Biochemist: The target is an acyltransferase from Lachnoclostridium: MKGNVVINNAYSGCVKIGFADISLFDKKYERCIWDNTGEIVFNRTASIGHGSRIFNEGDLELGDNFTITANTGVVCCKRISFGNNCLISWDCLIMDTDFHKIIDINGNRINDNKDIVIGDNVWIGCRNLILKGTVINNDTVIAAGSSLVNHVFDDSNIIIGKRNEILKKGITWRQ

The starting nanobody, numbered sequentially along its chain, is: QVQLQESGGGLVQPGGSLRLSCAASGTNLSLSYTGWYRQAPGKERELVASIRTFGRTKYAESVEGRFTISRDNVKNTLYLQMNSLKPEDTAMYYCRDETIESWGQGTQVTVSS

This is the structural model for those sequences.
Amino acid sequence: MKGNVVINNAYSGCVKIGFADISLFDKKYERCIWDNTGEIVFNRTASIGHGSRIFNEGDLELGDNFTITANTGVVCCKRISFGNNCLISWDCLIMDTDFHKIIDINGNRINDNKDIVIGDNVWIGCRNLILKGTVINNDTVIAAGSSLVNHVFDDSNIIIGKRNEILKKGITWRQ
Amino acid sequence: QVQLQESGGGLVQPGGSLRLSCAASGTNLSLSYTGWYRQAPGKERELVASIRTFGRTKYAESVEGRFTISRDNVKNTLYLQMNSLKPEDTAMYYCRDETIESWGQGTQVTVSS
């Protein structure tokens, strides 16, 4: 692998891959896959649960206390950033690329990769699809089964659901 | 509505200093990859400096050691401190929010004796 991994303020065991348990999955058969040719930065601690898949050809940056519970794909070909204290449940896909090019009649690509930026203290419910160009502000909950693409959610302390919908404002969440 | 408003440009002698500011509204710069670009007459717009969400910076080779990019998350403002200015630094300087793909209007920097 030609990729680079940086761990800021590191200590022994601060990044854990494949150690999280959830009773819905057989840990023996759902191992993590790691393919990094770009740069991944961990800003101290992370826990990436079993069955999760990280493919990175770009710049992936993870804040402190970053958690993926299980079985989640992260595909970074441009730039993906998560703030501190983010919790991703299971069966999610976060992807800043469509992989393949869509070309218009004039020969121009119309589906360029776009950043994904997730702020601090964001909880992503299970079976979420988070696609290129999504920006989530702090203290936000993304309801299970949502599909988000190319939208900037400028408000903090909200619940987002379905297809770029704000379901409620003025909330907080706790672990 | 996103607005990026640059200020701090002007005329300065070679070797002088300027500090550019970019005040943002309608977007949270702490949730964006941001940077400064410049465009001299007849040339392509080029990246000068960038700063990531967690503060990691990158600089064009021509300005490294002389320019410093920074961000004040409380004021939601991006800065470019330009020291040891040279005539070739003369250009229109633009603030860009890379993540939401938004440009400021630009501020002129002219380095001339």

Structural biologist: The structures and every shift in binding are computed predictions, and none is confirmed by measurement.

Biochemist: What does Y33→F in the binder's CDR1 do?

Structural biologist: It is predicted to be beneficial and becomes the running best. Both rings lie against target R79, S81, D115 and V117, so those contacts don't need the hydroxyl. Binder E98 also gains a salt bridge to target R79, which may account for the improvement.

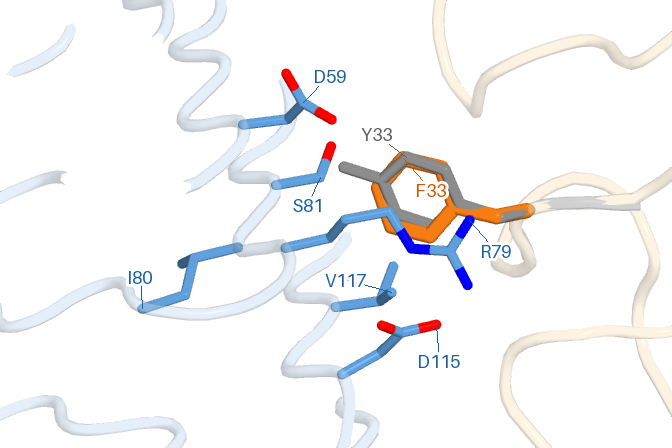
Y33→F near target R79, S81, D115 and V117, with the old side chain gray, the new one orange and target residues blue. In every panel, a dashed line is a polar contact in that particular model; the description keeps to bonds found in a majority of the models.

Biochemist: With F33 in place, what about R52→M in CDR2?

Structural biologist: That is predicted to be neutral, so R52 stays. Methionine gives up arginine's salt bridge to target D59 but rests against D59 and E61. Binder K58 now pairs with D59, and binder T53 hydrogen-bonds to E61, which plausibly compensates.

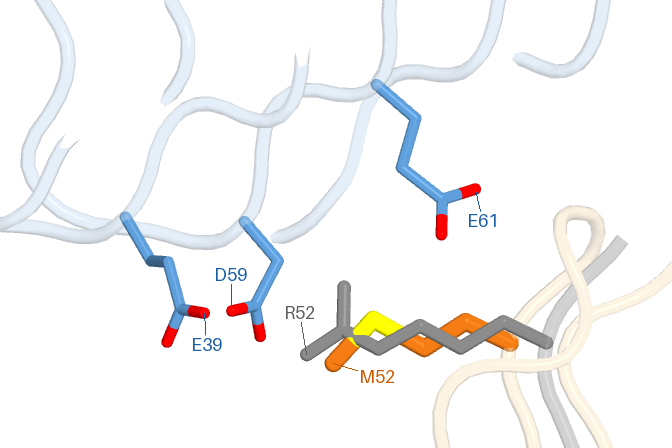
R52→M beside target E39, D59 and E61.

Biochemist: How does T99→V in CDR3 fare?

Structural biologist: Computed binding goes down, and threonine is kept. Valine is similar in size and touches target D115 and V117, but lacks the hydroxyl that hydrogen-bonds to D115. That loss probably matters, although binder T53 also loses packing and E98 its salt bridge.

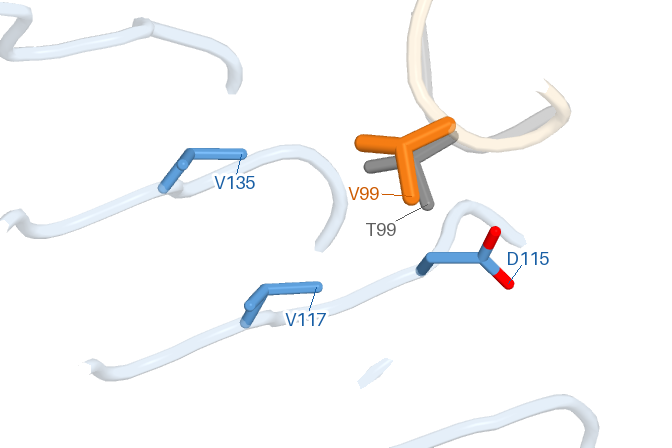
T99→V with target D115, V117 and V135.

Biochemist: And L31→F/R56→N, across CDR1 and CDR2?

Structural biologist: The design ranks far worse. In the running best, L31 nestles against target V117, V135 and N137, while binder R56 forms a salt bridge with target E39. The variant can't be placed reliably on the target, so its contacts are unknown, and neither substitution can be singled out.

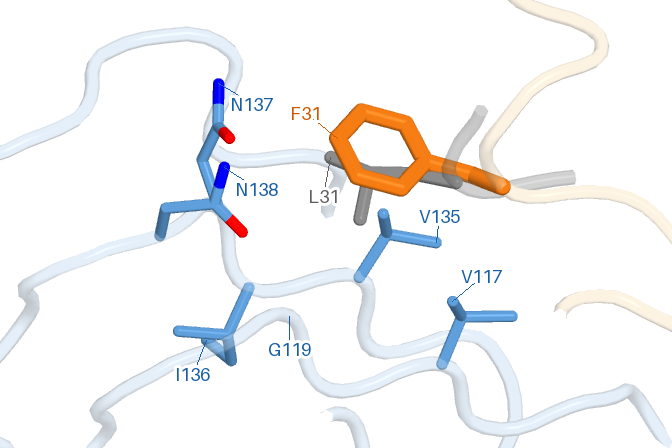
The L31→F substitution among target V117, V135 and N137.

Biochemist: What happens with E101→P in CDR3?

Structural biologist: It is predicted to be highly damaging. The glutamate only grazes target K114, and proline makes no stable contact, so direct interactions hardly explain it. Proline may reshape the loop by restricting its backbone. Consistent with that, binder E98 loses its salt bridge to target R79, and binder I100 newly meets target V152.

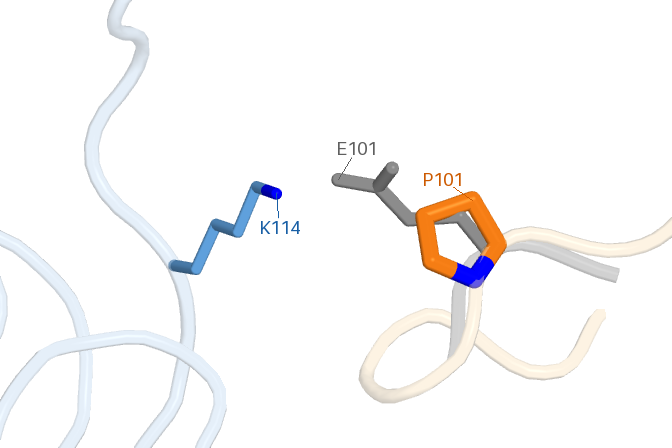
E101→P near target K114.

Biochemist: What about two histidines, L31→H/R52→H?

Structural biologist: That gives a much poorer predicted binder, with no dependable bound arrangement. It removes both the leucine on the target's valines and the arginine paired with target D59. Methionine is tolerated at binder position 52, so I suspect position 31, but this design doesn't separate them.

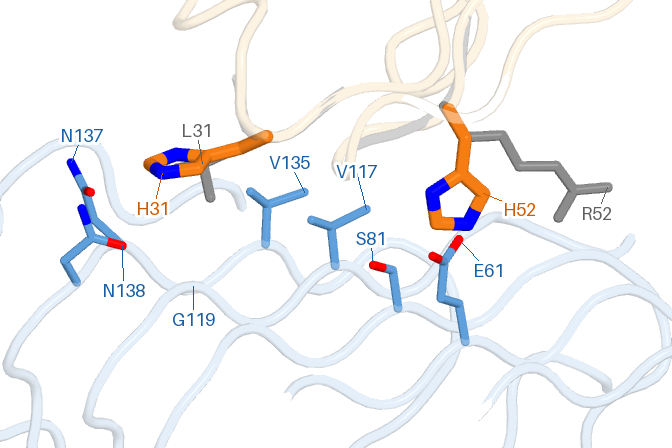
L31→H/R52→H laid onto the earlier design's pose, with target E61, S81, V117, V135 and N137.

Biochemist: How does L31→Q do on its own?

Structural biologist: Computed binding drops sharply. Glutamine hydrogen-bonds to target N138 in place of leucine's packing on V117, V135 and N137. Binder E101 gains a salt bridge to target K114, while binder E98 loses its own and T53 loses packing. A polar amide seems a poor replacement for hydrocarbon against two valines.

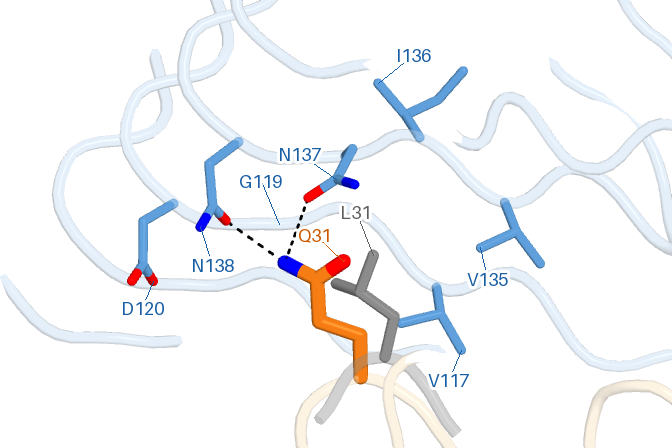
L31→Q with target V117, V135, N137 and N138.

Biochemist: Back in CDR2, what does R56→Y do?

Structural biologist: It is predicted to be tolerated without any gain, so R56 remains. Tyrosine trades the salt bridge to target E39 for a hydrogen bond to N8 and packing on V41. Other binder residues gain contacts with target E61, while binder F54 loses some packing and E98 its salt bridge. The exchanges appear to balance.

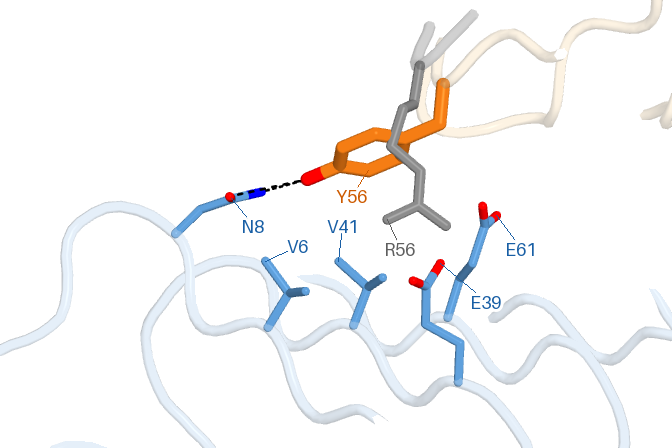
R56→Y beside target N8, E39 and V41.

Biochemist: And L31→P?

Structural biologist: It is predicted to be strongly deleterious, and no trustworthy complex emerges. Proline is nonpolar, but its ring curls back onto the backbone. It probably can't reach across target V117 and V135 as leucine does, and may also distort CDR1.

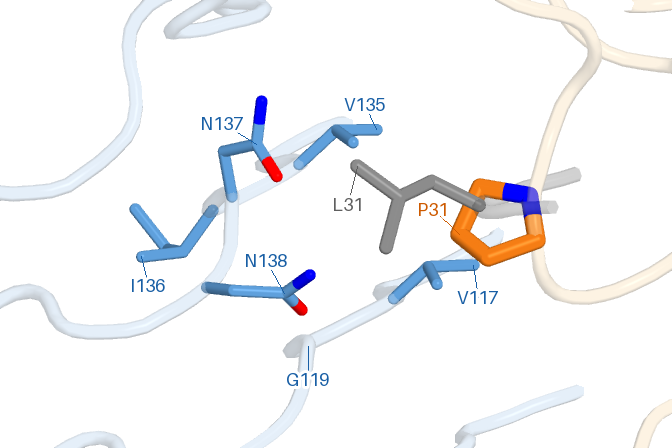
L31→P superimposed on the earlier design's pose, near target V117, V135 and N137.

Biochemist: What comes of F33→A?

Structural biologist: It ranks far below the running best, and how it would sit on the target is uncertain. Alanine removes the ring that covers target R79, S81, D115 and V117. The original tyrosine's hydroxyl is dispensable, but the ring's broad surface apparently is not.

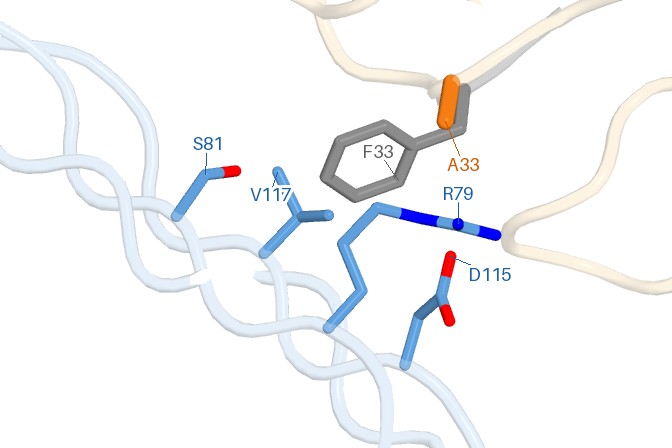
F33→A facing target R79, S81, D115 and V117.

Biochemist: How about L31→V?

Structural biologist: Computed binding falls steeply, leaving no reliable placement to inspect. Valine is hydrophobic too, but shorter and branched closer to the backbone. I infer that the patch at target V117, V135 and N137 needs leucine's reach and shape as well as its nonpolar character.

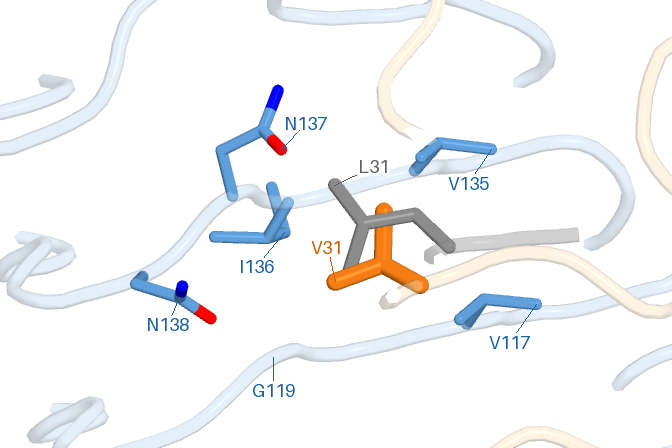
L31→V among target V117, V135 and N137.

Biochemist: What is the result for L31→R/F54→Y?

Structural biologist: It is a far poorer predicted binder, with its position on the target unresolved. Arginine brings charge to the spot where leucine meets the target's valines. Tyrosine adds a hydroxyl to the CDR2 ring that lies on target N43, E61, G63, F82 and G83. Earlier designs make position 31 the likelier cause, though tyrosine's effect isn't isolated.

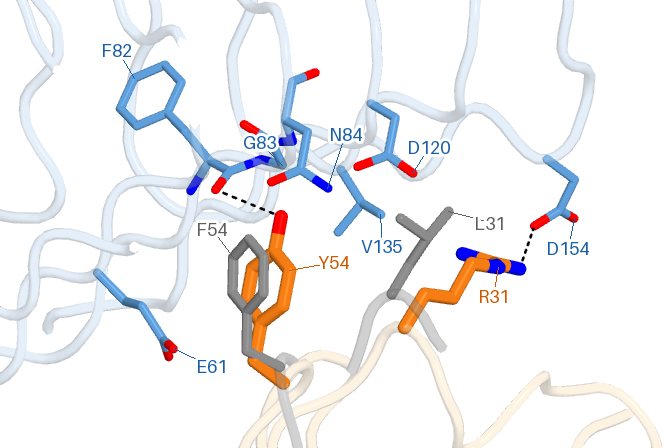
L31→R/F54→Y with target E61, F82, G83, D120 and V135.

Biochemist: And R52→S/F54→R, both in CDR2?

Structural biologist: The pair is predicted to be advantageous and joins F33 in the running best. S52 hydrogen-bonds to target E61, where the old arginine paired with D59. Binder R54 keeps phenylalanine's contacts with target E61 and G83, and adds a hydrogen bond to N84 and a salt bridge to D120. Binder K58 picks up salt bridges to target E39 and D59. The loop's positive charges may now suit this acidic surface better, but the credit belongs to the pair.

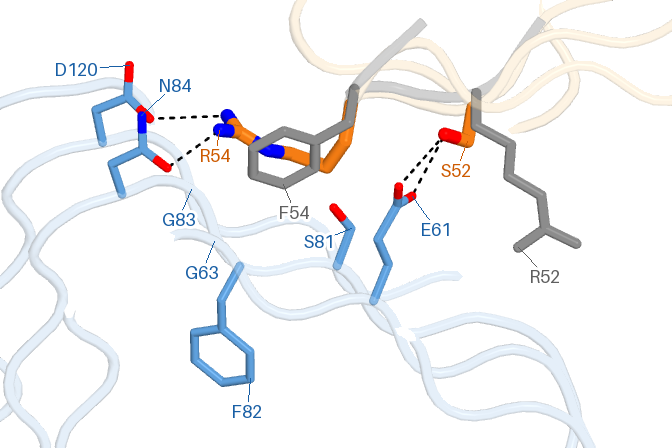
R52→S/F54→R near target E61, G83, N84 and D120.

Biochemist: What does T53→P do between those two residues?

Structural biologist: Computed binding goes up, and the proline is carried forward. Threonine's hydrogen bond to target S81 disappears, but packing on S81 and V117 persists. Binder R54 gains a backbone hydrogen bond to target E61, while binder K58 loses its bridge to target E39. Proline may hold this loop in a shape that fits the surface.

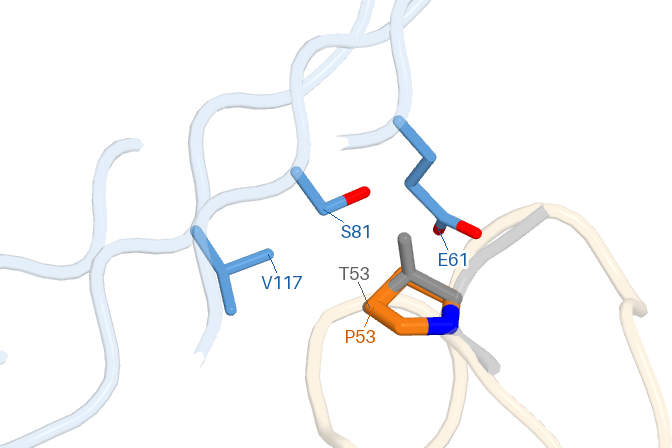
T53→P beside target E61, S81 and V117.

Biochemist: On that background, how does L31→Q/T99→H fare?

Structural biologist: It ranks much worse. Q31 merely brushes the patch that leucine covers. H99 lies against target V117, V135 and V152, but lacks threonine's hydrogen bond to D115. Both losses echo earlier single substitutions, so both may contribute.

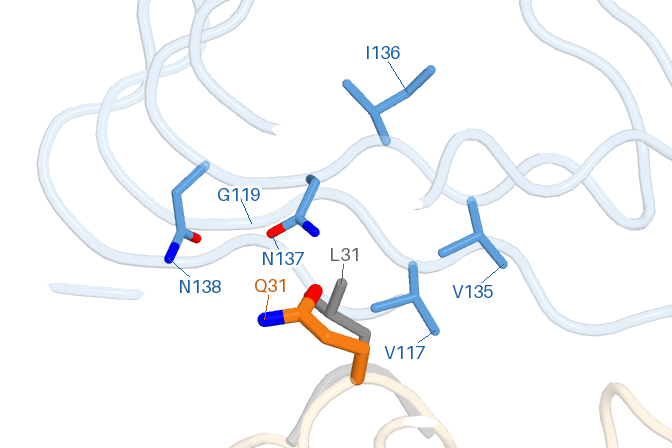
The L31→Q substitution near target V117, V135, N137 and N138.

Biochemist: What about E98→W in CDR3?

Structural biologist: That is predicted to be deleterious, so glutamate stays. Tryptophan still leans on target R79 but can't form the salt bridge. Binder K58 regains its pairing with target E39, apparently without making up the difference. Opposite R79, charge seems more useful than bulk.

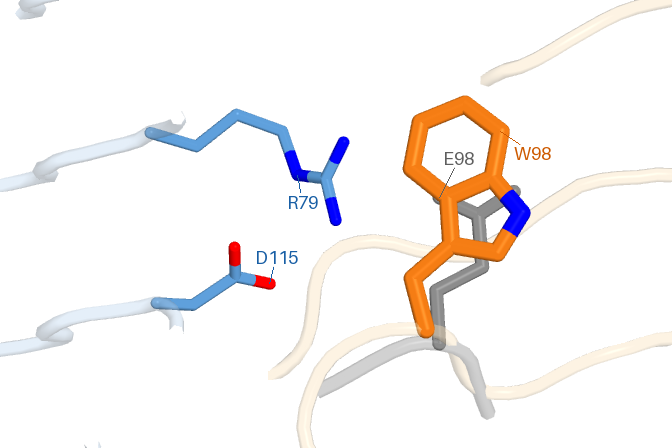
E98→W with target R79 and D115.

Biochemist: Which design is best overall?

Structural biologist: The one carrying Y33→F/R52→S/T53→P/F54→R. It is a far better predicted binder than the start, and its interface is modelled with confidence. Its sequence is: QVQLQESGGGLVQPGGSLRLSCAASGTNLSLSFTGWYRQAPGKERELVASISPRGRTKYAESVEGRFTISRDNVKNTLYLQMNSLKPEDTAMYYCRDETIESWGQGTQVTVSS

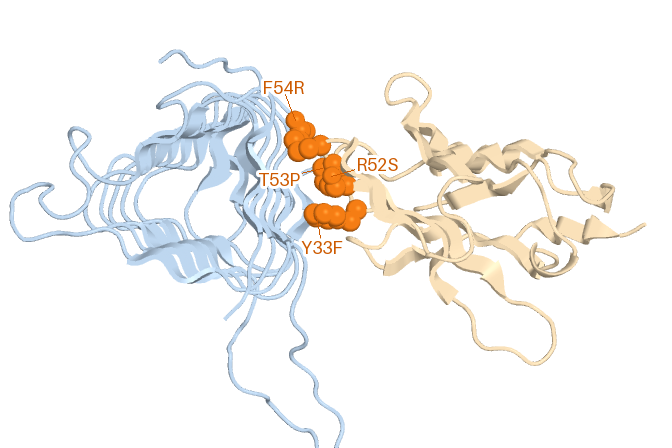
The whole final complex, with the target pale blue, the binder pale orange and the side chains that differ from the start as orange spheres.

Biochemist: So what does this target want from a binder?

Structural biologist: The predictions favor closely fitted nonpolar contacts alongside complementary charges. In CDR1, that means leucine at 31 against target V117, V135 and N137, and an aromatic ring at 33, preferably phenylalanine, over target R79, S81, D115 and V117.

In CDR2, they favor serine at 52 together with arginine at 54, engaging target E61 and D120, with proline between them on target S81 and V117. Binder R56 and K58 meet the target's acidic E39 and D59, although tyrosine does about as well at 56. In CDR3, they favor glutamate at 98 opposite target R79, and threonine at 99 to hydrogen-bond with target D115.

They disfavor replacing binder L31, since every design that does so ranks far worse, even with valine. They also argue against removing the ring at 33, the charge at 98 or the hydroxyl at 99. Proline depends on its setting: it is predicted to help at 53, but is best avoided at 31 and 101.